# Side chain by side chain: a nanobody against a BrnT family toxin

One aspartate stood out on the surface of our target, a BrnT family toxin. It sat in a loop just past a helix, where it met both an arginine side chain and the backbone of our nanobody's CDR3. The structures and binding changes here all came from a model's assessment of each interface, and none was measured.

The target: MKIKRFDWDNTNIEHIARHNVTPDEAEEAFIDALFRKGRDRRLLVYGVTDAGRYLLVVVILKPDGVARVITARDMSRSERRYYLREKGVW

The starting nanobody: EVQLVESGGGLVQPGGSLRLSCAASGFSFEDYSMSWVRQAPGKGLEWIGRISFLGHTKYNPSLQSLVTISRDNSKNTLYLQMNSLRAEDTATYYCARFRGALQAFDYWGQGTTVTVSS

Residues are numbered sequentially along each chain, without an antibody scheme. That aspartate was target D32. The site also held acidic E28 and D50, hydrophobic F6, F30 and I31, and a patch formed by Y83, K87 and V89. Each mutant was made from, and compared with, the best design so far, which I'll call the template.

## G100F

We began in CDR3, where the backbone of binder G100 hydrogen-bonded to target D32. With phenylalanine there, predicted affinity fell. The mutant could not be placed reliably, so I can only suggest that the large ring did not fit.

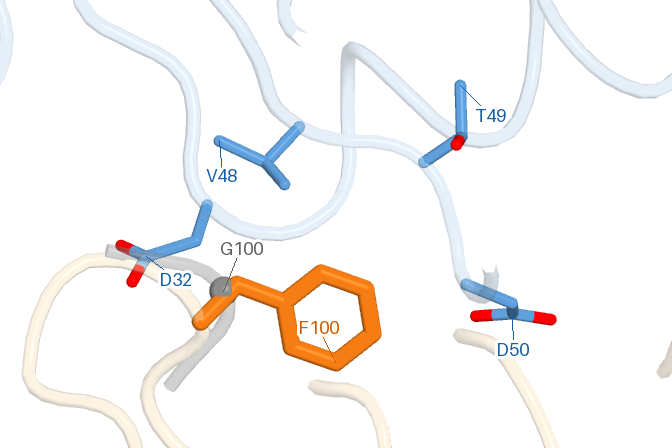
G100F, with the old residue in gray, the new one in orange, and target D32, V48, T49 and D50 in blue. Throughout, dashed lines are the polar contacts of just the one model drawn; only those that persist from model to model count as bonds in the text.

## A101R

Next door, binder A101 also reached target D32 through its backbone, and it rested against Y83 and K87. Arginine was computed to be unfavorable. No dependable structure emerged, but a positive charge may have been unwelcome beside target K87.

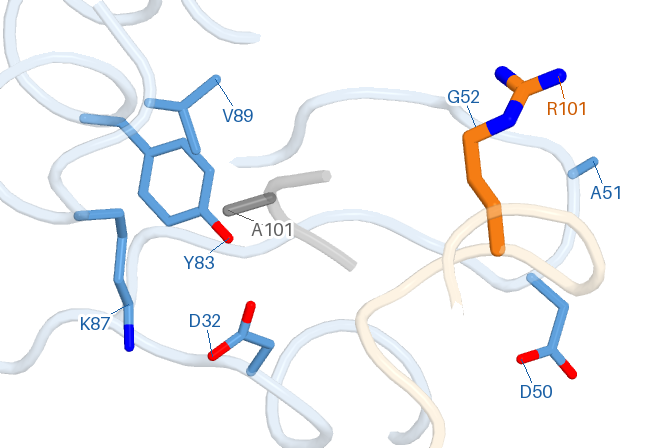
A101R laid onto the template's pose, with target D32, Y83, K87 and V89 among the residues drawn.

## R99K

Binder R99 formed a salt bridge with target D32 while lying near the like charge of K87. Lysine took its place, and predicted affinity dropped. The binding geometry became uncertain. Since the charge was conserved, arginine's reach or its forked guanidinium group probably mattered.

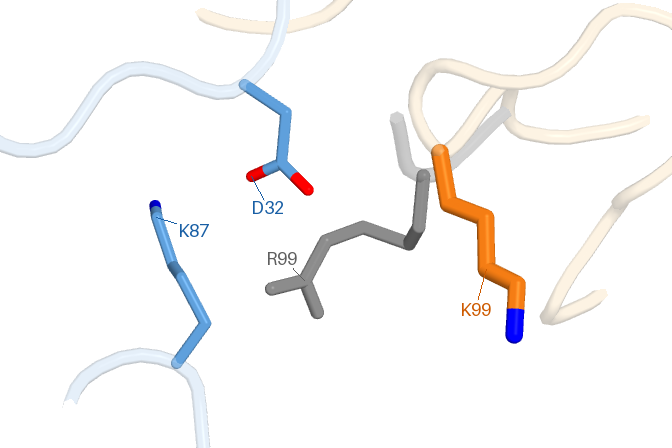
R99K laid onto the template's pose, beside target D32 and K87.

## S33F

In CDR1, binder S33 lay against target I31. Phenylalanine here was expected to reduce affinity. The model offered no firm arrangement; perhaps the ring needed more room than serine had occupied.

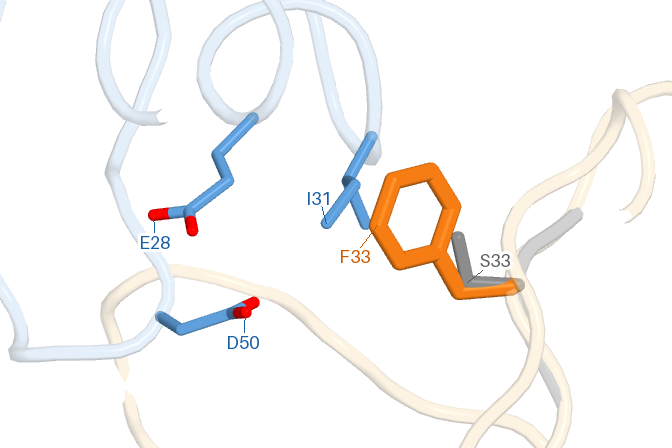
S33F laid onto the template's pose, with target E28, I31 and D50.

## L54I

Binder L54, in CDR2, touched target K4 and F6. When it became isoleucine, predicted affinity rose, and this mutant became the template. I54 kept F6 and contacted target I3 in place of K4. Branching closer to the backbone may have suited this loop, although so small a shift in contacts hardly explains the gain.

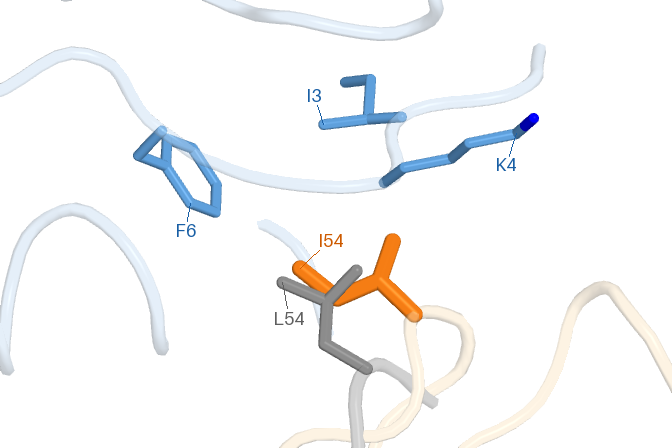
L54I beside target I3, K4 and F6.

## R50N

In the new template, binder R50 of CDR2 made a salt bridge with target D50. Asparagine was computed to be strongly unfavorable. No convincing complex remained, plausibly because a short, neutral amide could not replace a long cation facing an acidic surface.

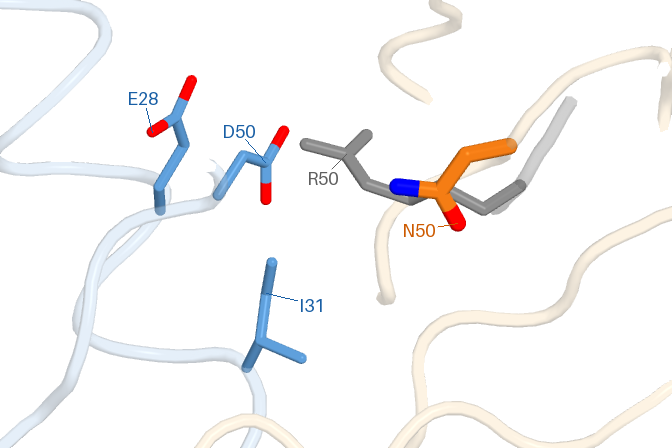
R50N with target E28, I31 and D50.

## D31S

Binder D31, in CDR1, only grazed target I31 in this template. Substituting serine lowered predicted affinity and left the docking in doubt. That faint contact does not explain the result, although D31 had paired with target K2 in the starting model, so its charge may have contributed.

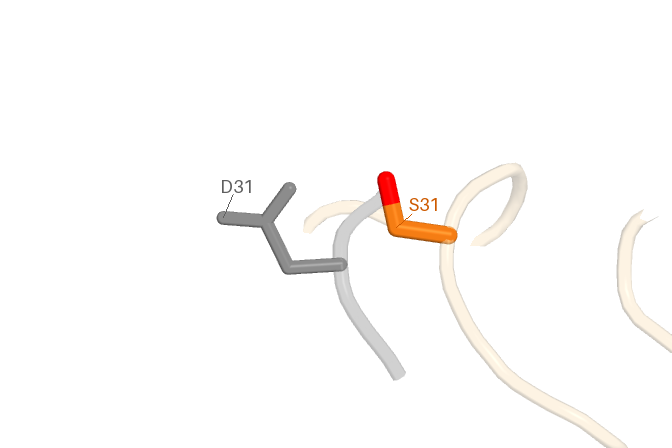
D31S, with no target residue close enough to be drawn.

## K58I

Back in CDR2, binder K58 formed salt bridges with target E28 and D50. With isoleucine, predicted affinity fell sharply. The mutant had no trustworthy binding mode. The likely reason was that a hydrocarbon side chain offered those carboxylates no countercharge.

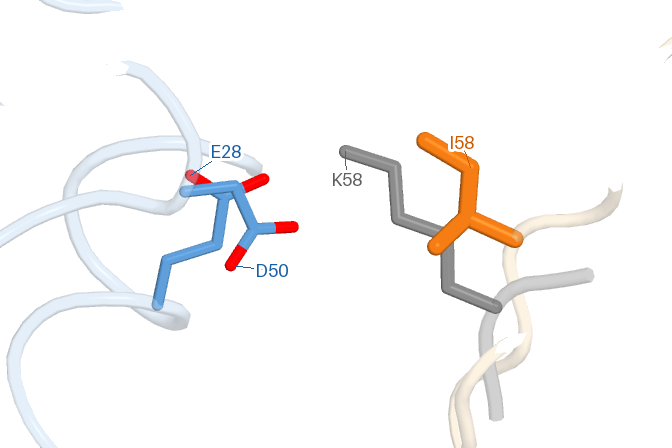
K58I with target E28 and D50.

## G100P

We returned to binder G100 and its backbone hydrogen bond to target D32, this time with proline. The substitution was computed to be favorable, and it joined L54I in the template.

Proline has no backbone NH to donate, and the hydrogen bond disappeared, but the ring settled against target I31 and V48. Elsewhere, binder F53 gained target F6, binder K58 switched from target D50 to D24, and binder A101 lost target Y83 and K87. A compact ring may have filled a space too tight for phenylalanine while also stiffening the loop.

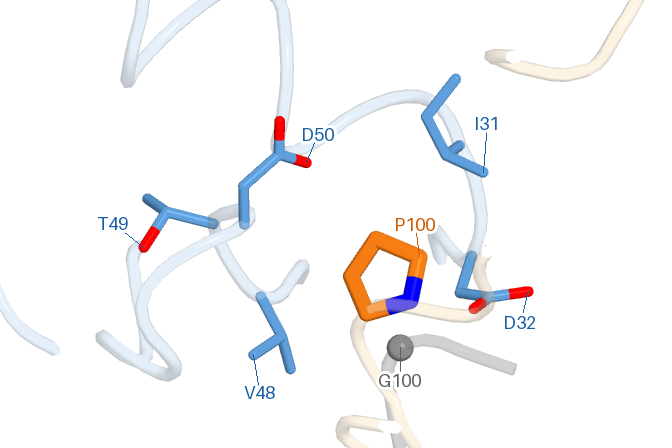
G100P among target I31, D32, V48, T49 and D50.

## R99Y

Binder R99 still lay against target D32 and paired with its charge. Tyrosine was expected to reduce affinity greatly. Its contacts could not be assigned with confidence, but a neutral aromatic ring presumably made a poor substitute for the salt bridge.

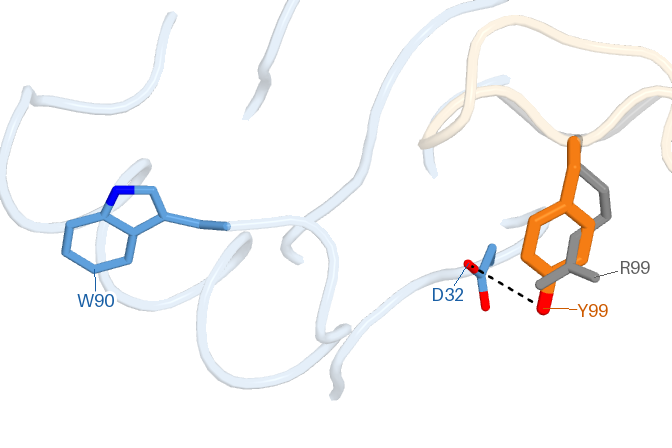
R99Y with target D32 and W90.

## R99S

Serine put a small, polar side chain in place of the same binder arginine, the partner of target D32. Predicted affinity fell steeply, and the model settled on no clear orientation. A short hydroxyl probably lacked both the reach and the charge.

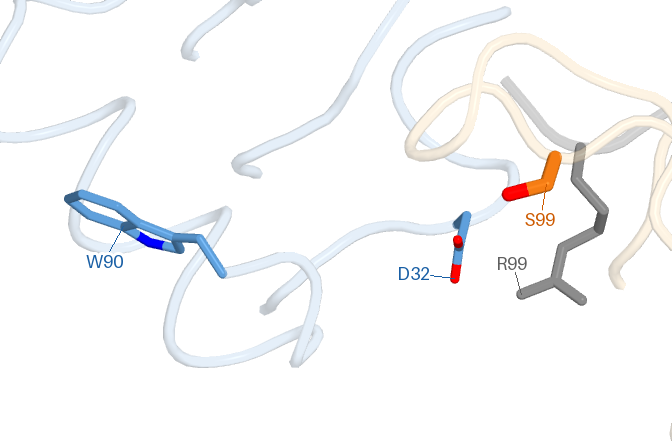
R99S with target D32 and W90.

## F98L

Binder F98, in CDR3, leaned on target D50. The change to leucine was computed to be highly unfavorable.

L98 scarcely reached D50. Binder K58 also lost target D24, and binder Q103 lost its hydrogen bond to the backbone of target T49, although binder A101 regained target Y83. Such scattered changes suggest that the aromatic ring helped hold the wider interface in position.

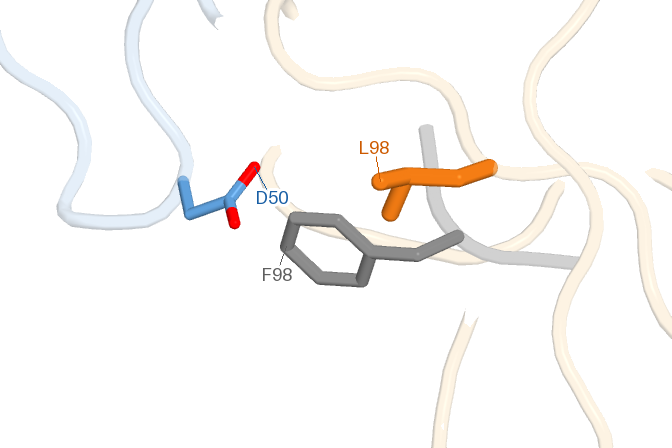
F98L beside target D50.

## S33W

By now binder S33 made only glancing contact with target I31. Tryptophan sent predicted affinity far down, with no reliable complex to inspect. Taken with the phenylalanine mutant, this pointed to a position with little room for a bulky ring.

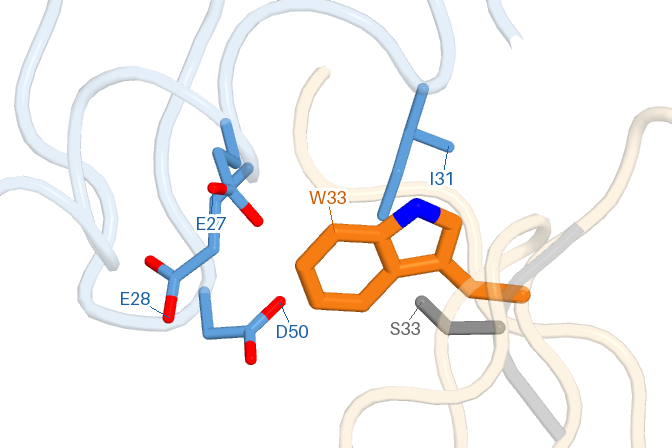
S33W with target E27, E28, I31 and D50.

## R99L

Here leucine replaced binder R99, the salt-bridge partner of target D32. A large fall in predicted affinity followed, and the placement was again unresolved. Every replacement tried here had fared worse than arginine, consistent with D32 preferring a guanidinium group at the end of a long side chain.

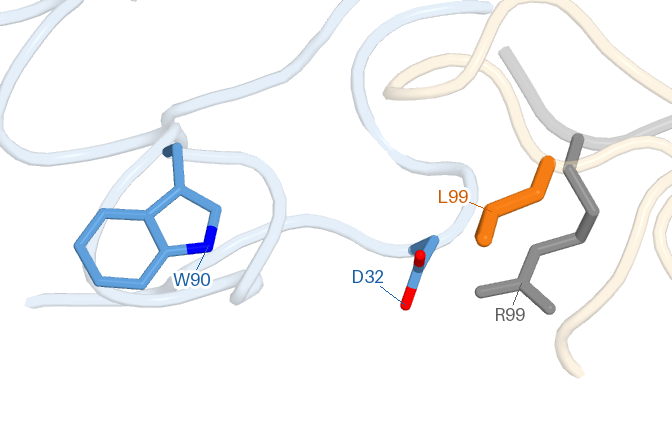
R99L with target D32 and W90.

## A101L

In the proline-bearing template, binder A101 touched target D32 and hydrogen-bonded to it through the backbone. Leucine was expected to enhance affinity greatly, and it was carried forward into the template.

L101 kept those contacts and extended to target Y83, K87 and V89. Meanwhile binder I54 gained target E27, binder R99 lost its close packing with target D32 but kept the salt bridge, and binder Q103 lost a hydrogen bond to the backbone of target G52. Leucine probably covered the nonpolar surface offered by the tyrosine ring, the valine and the lysine's carbon chain. Arginine, tried on an earlier template, had also offered length, but with a charge attached.

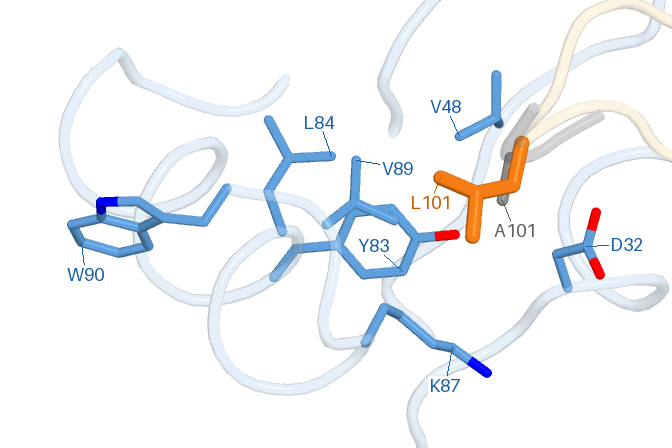
A101L with target D32, V48, Y83, L84, K87, V89 and W90.

## H56D

Binder H56, in CDR2, hydrogen-bonded to target E27. With aspartate, predicted affinity declined, so the template kept its histidine. The hydrogen bond was gone, and D56 sat close to target D24 and E27, where like charges probably repelled each other.

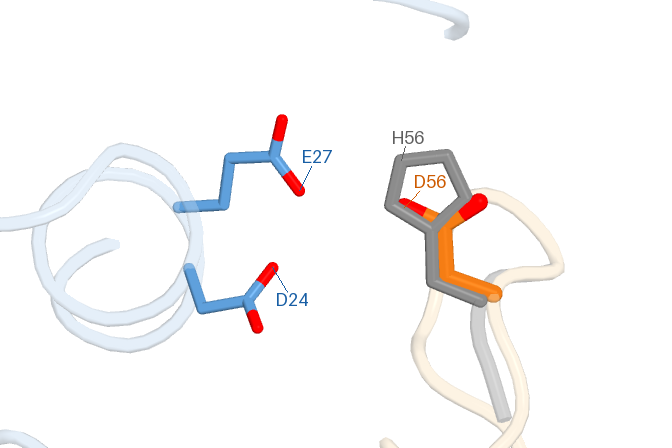
H56D beside target D24 and E27.

## L54I, G100P and A101L together

The best design carried L54I, G100P and A101L. Its predicted affinity was far above that of the starting nanobody, and its interface was modelled with confidence.

Its sequence: EVQLVESGGGLVQPGGSLRLSCAASGFSFEDYSMSWVRQAPGKGLEWIGRISFIGHTKYNPSLQSLVTISRDNSKNTLYLQMNSLRAEDTATYYCARFRPLLQAFDYWGQGTTVTVSS

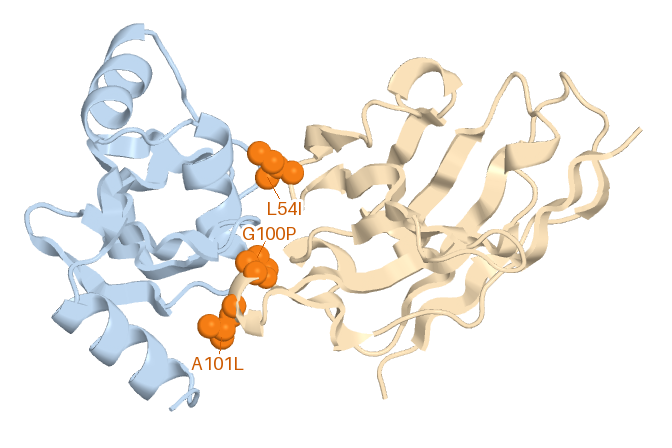
The whole final complex, with the target in pale blue, the binder in pale orange, and the side chains that differ from the start as orange spheres.

So what did this target want from a binder? Around target D32, the predictions favored arginine at binder position 99 and a backbone hydrogen bond from position 101. They also favored nonpolar side chains of the appropriate size: compact proline at 100 against target I31 and V48, leucine at 101 against target Y83, K87 and V89, and phenylalanine over leucine at 98.

In CDR2, they favored positive charges at binder positions 50 and 58, facing the acidic surface of target D24, E28 and D50, and a hydrogen-bonding histidine at 56 for target E27. Isoleucine was preferred to leucine at 54, beside binder F53, which covered target I3, F6, F30 and I31 but was never varied. In CDR1, aspartate was preferred to serine at 31, and it paired with target K2 in the final model.

The predictions argued against bulky aromatics at binder positions 33 and 100, arginine at 101, an acid at 56, and giving up the basic side chains at 50, 58 or 99, where at 99 even lysine fell short.